Design review of a minibinder against a Halteria grandinella MORN repeat protein

Target, a MORN repeat protein or one domain of it: MLDGKRDGYGIVYCTSTNNDAWLYECEWKQGSPINNGRFIWIYGVKKWNQWEGPLMSDYLLTGTGSWQDEDRYSYQGQFKQGRFHGQGKYIYPNGDFYQGEWMNNNRTGQGRFTNPNVTSYDGQQKEEKQVGVHKYYEKQGVLTKKQDHK

Starting binder, 67 residues: KKRYSLESVLEEETDDGRIYSIEYTSNDSDSKKLPDKVFRKVKDASKKAVAKGEPPTEDIEVDDDDD

Predicted starting complex, target first:
């Protein structure tokens, strides 16, 4: 503590009346987080979420960092005010991933979705090669999926 | 073996919740960023603490000899 405010390396734990909790491990200056750090959010005693990256005075990531949760979803890329933003790679529990542009936690602009069918395609390519199913997916570029994380 | 003792100090109570400072001591000379193994245990302890409505104030041991 310096002048009654957090200064230097520290860990802060916050609770809310709705049983949410946050834990921040980072460097502090004048009571605000700075530099790279990591924090968790526990939603209603259910599941944890973890971020790591550059923390700003709003207690959120802005810059290049990562997020992951208890269900094995993850994101590696740029953040703006805690939201996926800019270039990033989002990985689903089954190994599917999207790499491309993001805004406000939504896929936007240009990007490419890779799904487990890619592995199945590779396993089946020897016989069936360039069947319309494969060309169909490639022509569409990005497969549309439901936004499960939002 | 490495031992991390976590203590909580209530810093602020608001209408929306509470803020604690978590202090730790360690018999390890490095007092910087917690090792990932320790942080995972802190994460587990925090999840249990939320269910109790209390901060994670338990001791955490990481046994280097067993790893």
């Amino acid at each position: 503590m310096l002048d009654g405010k957090r200064d230097g390396y520290g860990i802060v734990y916050c609770t809310s009346t709705n049983n949410d909790a946050w834990l921040y491990e980072c460097e502090w200056k004048q009571g605000s987080p700075i530099n790279n750090g990591r924090f968790i959010w526990i939603y209603g005693v259910k599941k944890w979420n973890q971020w790591e990256g550059p923390l700003m005075s709003d207690y959120l990531l802005t810059g290049t960092g990562s997020w992951q949760d208890e269900d094995r979803y993850s994101y590696q890329g740029q953040f703006k005010q805690g939201r996926f933003h800019g270039q990033g790679k989002y990985i689903y529990p089954n190994g599917d991933f999207y790499q491309g542009e993001w805004m406000n936690n939504n896929r936007t602009g240009q990007g490419r979705f890779t799904n487990p069918n890619v592995t199945s395609y590779d396993g089946q390519q020897k016989e069936e090669k360039q069947v319309g199913v494969h060309k169909y997916y490639e022509k569409q570029g990005v497969l549309t999926k439901k936004q499960d994380h939002k | 073996k490495k031992r991390y003792s976590l203590e909580s100090v209530l810093e602020e109570e608001t209408d929306d919740g509470r803020i604690y400072s978590i202090e730790y001591t360690s018999n390890d000379s490095d007092s910087k960023k917690l090792p990932d193994k320790v942080f995972r245990k802190v994460k587990d302890a925090s999840k249990k603490a939320v269910a109790k409505g209390e901060p994670p104030t338990e001791d955490i041991e990481v046994d280097d000899d067993d790893d």

The site lay mostly on the target's strands. The binder's second strand paired backbone to backbone with target Ile11, Tyr13 and Thr15, and a binder loop reached target Glu25, Arg38 and Glu52. The binder's helix lay across target Ile40, Ile42 and Trp48. All structures, and all verdicts on whether binding rose, fell or held, came from computation and not from measurement. Each round mutated the current lead, initially the starting binder, and was compared with it.

Round 1. E58L replaced a glutamate in the binder's third strand that had no lasting target contact. The mutation was predicted to be beneficial and entered the current lead. Leu58 made no lasting contact either, and binder Tyr24 stopped packing against target Ile11, so the contacts did not explain the gain.

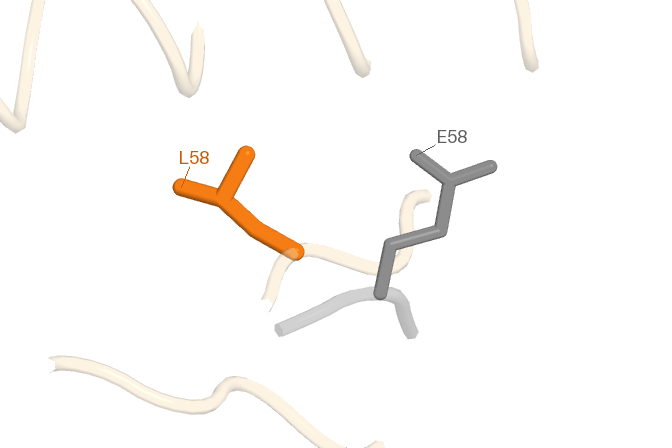
E58L, with no target residue near enough to draw; close-ups show old side chains gray, new ones orange and target residues blue. Here and below, any dashes link polar atoms that lie close in one sampled model; the text follows the consensus of the predictions, so the two can differ.

Round 2. K33R, K47L and P55L came together. Loop residue Lys33 had lain against target Arg38 and formed a salt bridge with Glu52, helix residue Lys47 had met target Lys46 and Glu70, and loop residue Pro55 had rested on target Tyr13. The set was predicted to diminish binding and was dropped. Arg33 kept the lysine's partners and Leu47 packed on target Ile42 and Trp48, but Leu55 lost contact and binder Phe39 left target Gln50. No single mutation could be blamed.

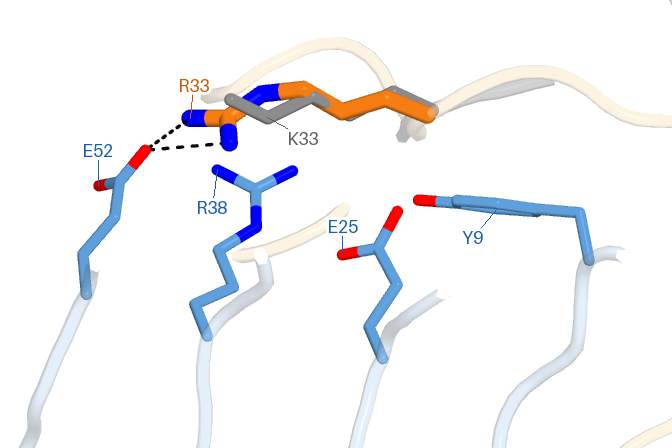
K33R with target Tyr9, Glu25, Arg38 and Glu52.

Round 3. K32R, L34K and E54P altered binder loops. Lys32 and Leu34 had made backbone hydrogen bonds, to target Tyr9 and to Glu25 and Arg38 respectively. Leu34 had also packed on target Ile11 and Glu25, while Glu54 grazed target Tyr13. The variant was expected to be a much weaker binder and was discarded. It could not be placed reliably. A positive charge between target Ile11 and Arg38 was one plausible, untested cause.

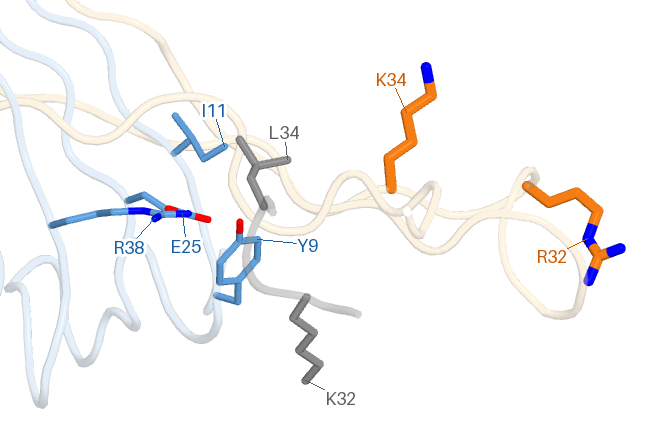
L34K and K32R overlaid on the earlier pose, with target Tyr9, Ile11, Glu25 and Arg38.

Round 4. P55L alone replaced the proline resting on target Tyr13. It was predicted to destabilize the complex and was not kept. Leu55 packed on target Thr15 and Ser16 instead. Proline restricts the backbone, and may have held this loop against the aromatic ring.

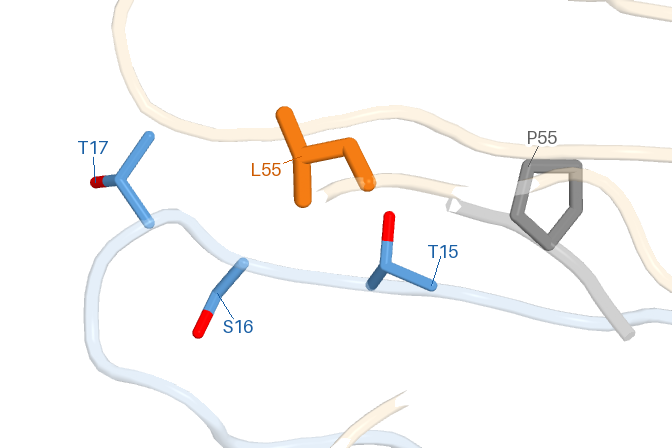
P55L with target Thr15, Ser16 and Thr17, the earlier binder overlaid on the new pose.

Round 5. K32W replaced the loop lysine whose backbone bonded to target Tyr9. The prediction was a weaker binder, so the lysine stayed. Trp32 only brushed Tyr9, apparently giving up the hydrogen bond without finding a surface for its large ring.

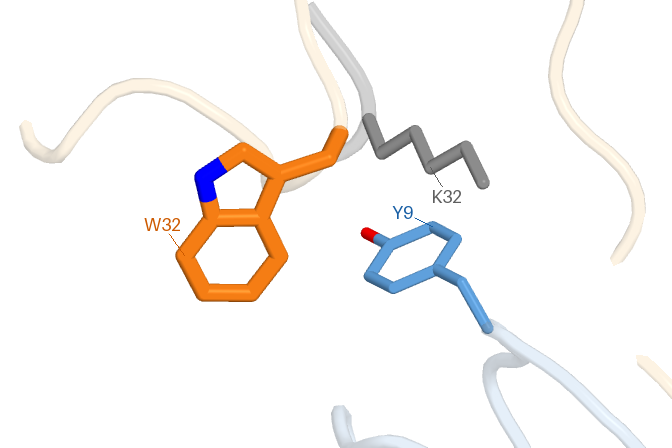
K32W beside target Tyr9.

Round 6. S21Y and I60F enlarged Ser21, which grazed target Arg6 and Ile11 from the second strand, and Ile60, which had no lasting contact from the third. The pair was predicted to be strongly deleterious and was dropped. Tyr21 packed on target Met1 and Arg6, while Phe60 stayed off the interface. Binder Lys33 replaced Tyr24 against target Tyr9, perhaps reflecting a local rearrangement.

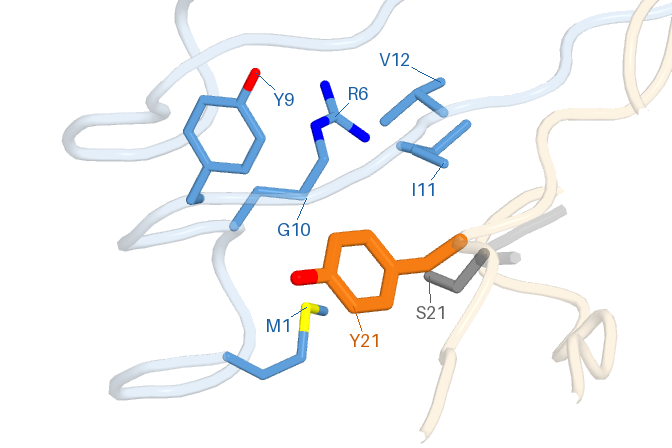
S21Y with target Met1, Arg6 and Tyr9 through Val12.

Round 7. E11Q, Y24L and L34F changed first-strand Glu11, salt-bridged to target Arg6, second-strand Tyr24, packed on target Tyr9, and Leu34, packed on target Ile11 and Glu25. Binding was predicted to diminish, and none was kept. Phe34 preserved the leucine's contacts, Leu24 made no lasting ones, and Gln11 only skimmed target Met1 and Arg6. Losing the charge pair may have contributed.

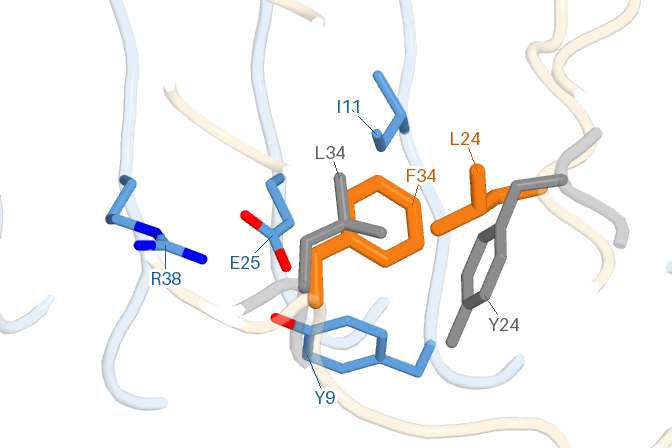
L34F and Y24L with target Tyr9, Ile11, Glu25 and Arg38.

Round 8. D15E, K47L and P55I replaced loop residue Asp15, which grazed target Thr17, Lys47, salt-bridged to target Glu70, and Pro55, on target Tyr13. This combination was predicted to destabilize the complex and was set aside. Glu15 still grazed Thr17, Leu47 again found target Ile42 and Trp48, and Ile55 lost contact. Given round 4, removing the proline was the likeliest cost.

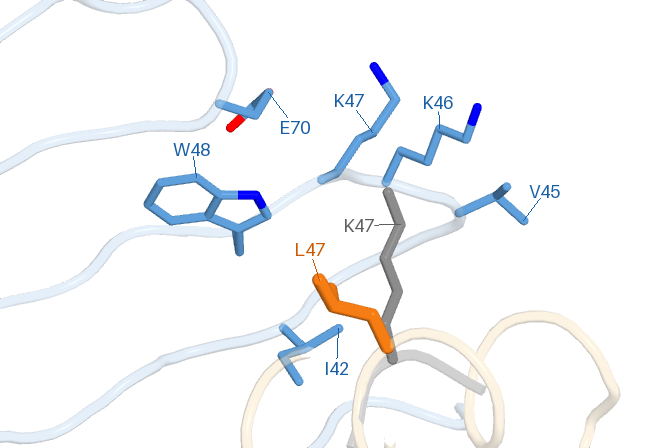
K47L with target Ile42, Lys46, Trp48 and Glu70.

Round 9. E12K and T14I changed first-strand residues lightly touching target His149 and, for Glu12, Lys146. Alongside them, I19D replaced a second-strand isoleucine packed on target Cys14 and Lys146. The trio was predicted to diminish binding sharply and was discarded. No dependable pose emerged. Aspartate in a nonpolar contact, or a new lysine near target Lys146, could each have been costly.

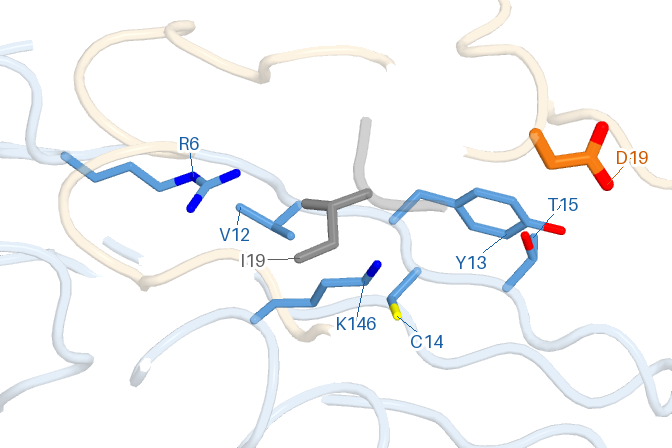
I19D overlaid on the earlier pose, with target Arg6, Val12, Cys14 and Lys146.

Round 10. S21Y alone enlarged the serine near target Arg6 and Ile11. It was predicted to be deleterious, and the current lead stood. Tyr21 packed only on Arg6, which in this background may have been too little to pay for its bulk.

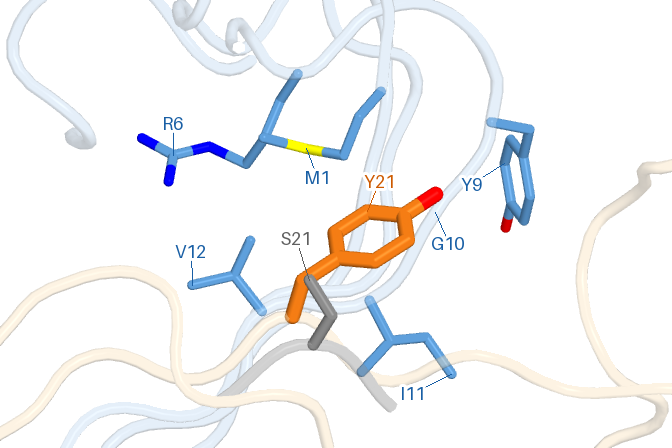
S21Y with target Met1, Arg6, Gly10 and Val12.

Round 11. S21Y, at the same serine, was paired with S46A, at a helix serine lightly touching target Tyr13, Leu23, Ile40 and Ile42. The variant was expected to be a weaker binder and was dropped. Ala46 kept those light contacts, Tyr21 merely brushed target Ile11 and Val12, and binder Leu34 left Ile11. The ring again appeared poorly seated.

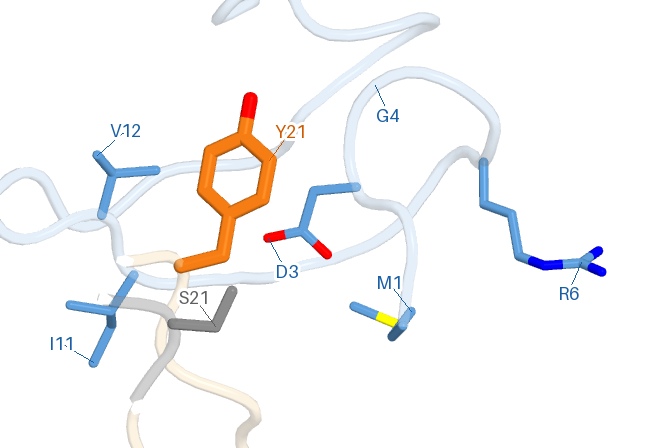
S21Y with target Met1, Arg6, Ile11 and Val12.

Round 12. G17F and S31V replaced second-strand Gly17, which skimmed target Thr15 through Thr17, and loop residue Ser31, which had no lasting contact. The pair was predicted to be neutral and was not adopted. Phe17 packed on target Cys14 and Ser16, Val31 grazed target Tyr9, and binder Val50 reached target Asp20. The added packing brought no evident net gain.

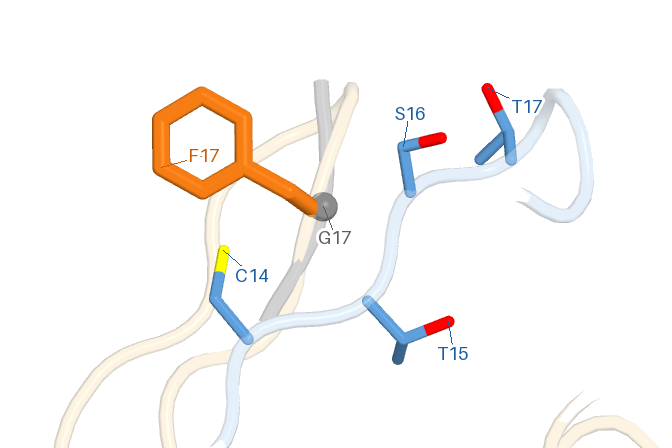
G17F with target Cys14 through Thr17.

Round 13. S21Y and P55L together changed the serine near target Arg6 and the proline on target Tyr13. They were predicted to destabilize the complex severely and were dropped. Tyr21 packed on target Met1, Arg6 and Gly10, but Leu55 scarcely reached Tyr13 and binder Tyr24 left target Tyr9. The costs seen separately seemed to accumulate.

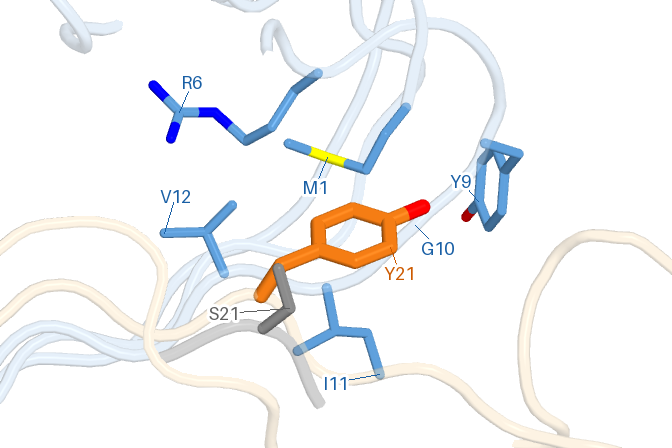
S21Y with target Met1, Arg6, Tyr9 and Gly10.

Round 14. Y24A, K33R and K47L replaced Tyr24, packed on target Tyr9, and the lysines salt-bridged to target Glu52 and Glu70. The set was predicted to boost binding, and all three entered the current lead. Ala24 grazed target Ile11, Arg33 kept its salt bridge, and Leu47 traded its own for packing on target Ile42 and Trp48, a nonpolar patch that plausibly suited leucine. Pro55 was retained, unlike in round 2, though here it lost its packing on target Tyr13. Credit could not be divided.

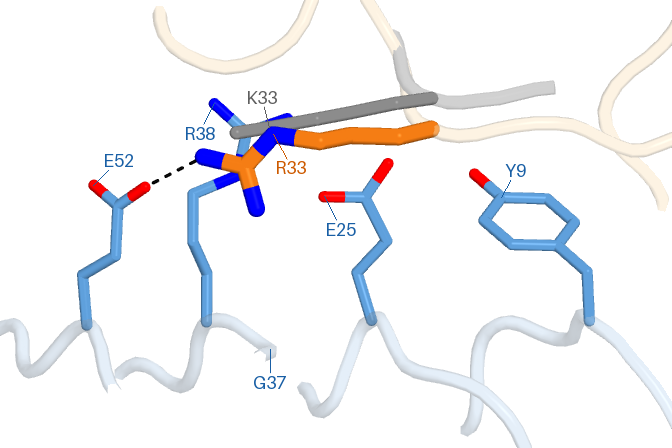
K33R with target Tyr9, Glu25, Arg38 and Glu52.

Round 15. G17F and S21Y enlarged the glycine near target Thr15 through Thr17 and the serine now grazing only target Ile11. The result was expected to be a stronger binder and became the current lead. Phe17 packed on target Cys14 and Ser16, and Tyr21 covered target Arg6, Gly10 and Val12. Binder Glu54 gained a backbone hydrogen bond to target Tyr13, while those from binder Arg18 to target Thr15 and binder Lys32 to target Tyr9 were lost. Removing nearby Tyr24 may have let Tyr21 settle, but Phe17 and the other inherited mutations could also have been responsible.

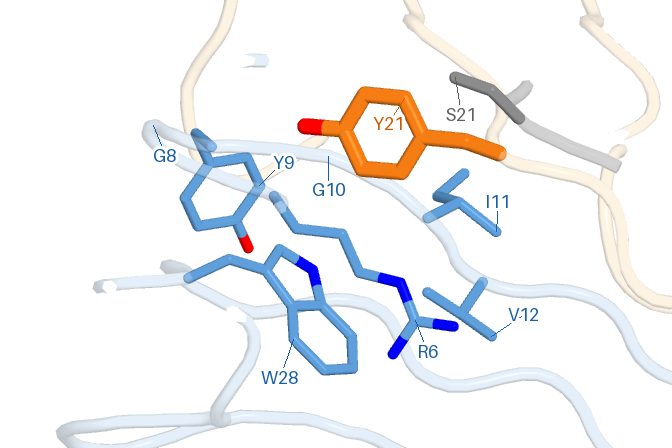
S21Y with target Arg6, Tyr9, Gly10, Val12 and Trp28.

Round 16. F17M and L47F changed the residues packed on target Cys14 and Ser16 and on target Ile42 and Trp48. The pair was predicted to be deleterious and was not kept. Phe47 retained the leucine's partners, but Met17 held only Cys14. Binder Tyr21 left target Val12, and binder Val50 left target Asp20. Flexible methionine may have covered the strand less well than a ring.

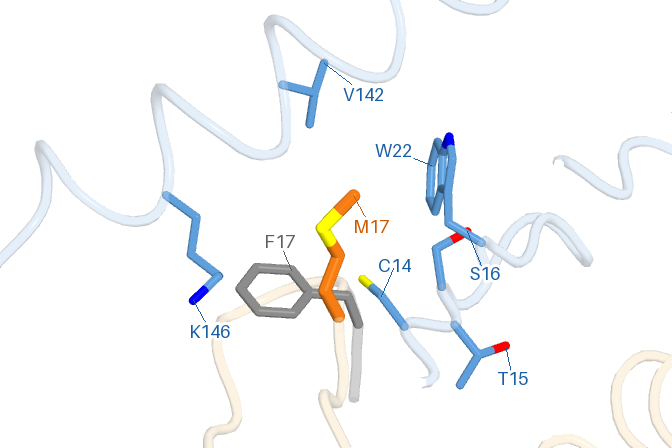
F17M with target Cys14, Ser16, Trp22 and Lys146.

Round 17. S46A alone removed the hydroxyl from the helix serine near target Tyr13, Leu23 and Ile42. It was predicted to diminish binding greatly, so the serine stayed. Ala46 kept the same light contacts, and binder Tyr21 left target Val12. The contacts did not explain so large a loss.

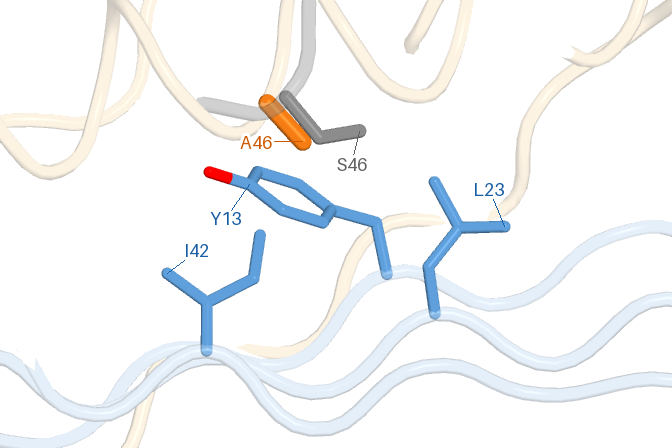
S46A with target Tyr13, Leu23 and Ile42.

Round 18. E12V replaced the glutamate grazing target Lys146, and S46A again changed the serine near target Tyr13. A much weaker binder was expected, and both were dropped. Val12 on the binder made no lasting contact, Ala46 kept its neighbors, and binder Tyr21 left target Gly10 and Val12. Judging by round 17, S46A could have accounted for the decline.

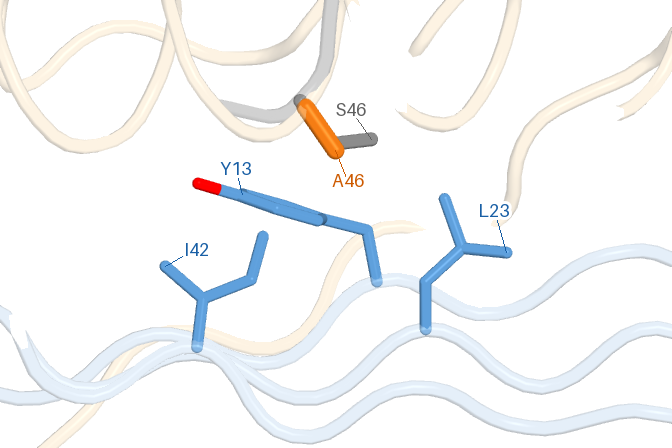
S46A beside target Tyr13, Leu23 and Ile42.

Round 19. Y21W enlarged the ring lying on target Arg6, Gly10 and Val12. The mutation was predicted to be neutral, and tyrosine was retained. Trp21 kept those partners and added target Tyr9 and Trp28, suggesting room for a larger ring but little reward.

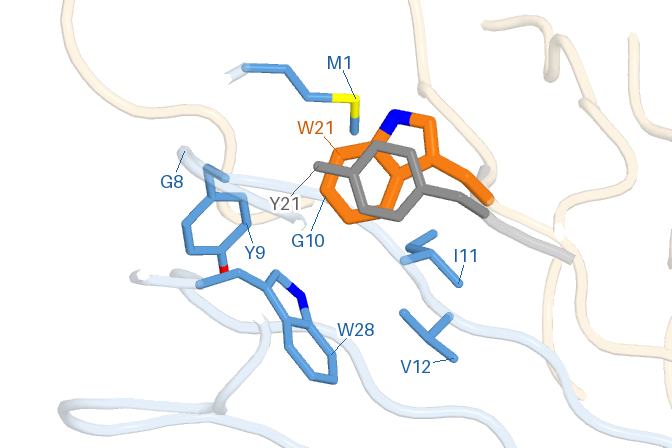
Y21W with target Tyr9, Gly10, Val12 and Trp28.

The best design was the lead from round 15, carrying G17F, S21Y, Y24A, K33R, K47L and E58L. It was expected to be a far stronger binder than the start, and its interface was modelled with confidence.

Final binder: KKRYSLESVLEEETDDFRIYYIEATSNDSDSKRLPDKVFRKVKDASLKAVAKGEPPTLDIEVDDDDD

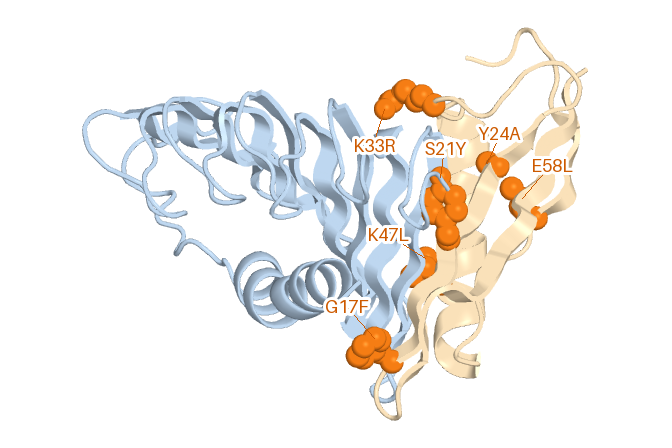
The final complex, target pale blue and binder pale orange, with side chains that differ from the start as orange spheres.

The predictions favored a binder strand paired with target Ile11, Tyr13 and Thr15 through binder Ile22, Tyr20 and Arg18, with nonpolar Ile19 on target Cys14. They favored rings at binder positions 17 and 21, though only together and in a background with Ala24, Arg33 and Leu47. On the helix, the favored design placed Phe39, Lys43, Leu47 and Val50 across target Leu23, Ile40, Ile42 and Trp48. Its salt bridges joined binder Glu11, Arg33 and Asp36 to target Arg6, Glu52 and Arg38, respectively, and binder Leu34 bonded through its backbone to target Glu25 and Arg38.

The predictions also favored keeping serine at binder position 46, proline at 55 beside target Tyr13, and leucine at 58, although Ser46 barely met the target and Leu58 made no lasting contact. They argued against tryptophan at binder position 32 and, less certainly because other mutations came along, against charges at 19 and 34.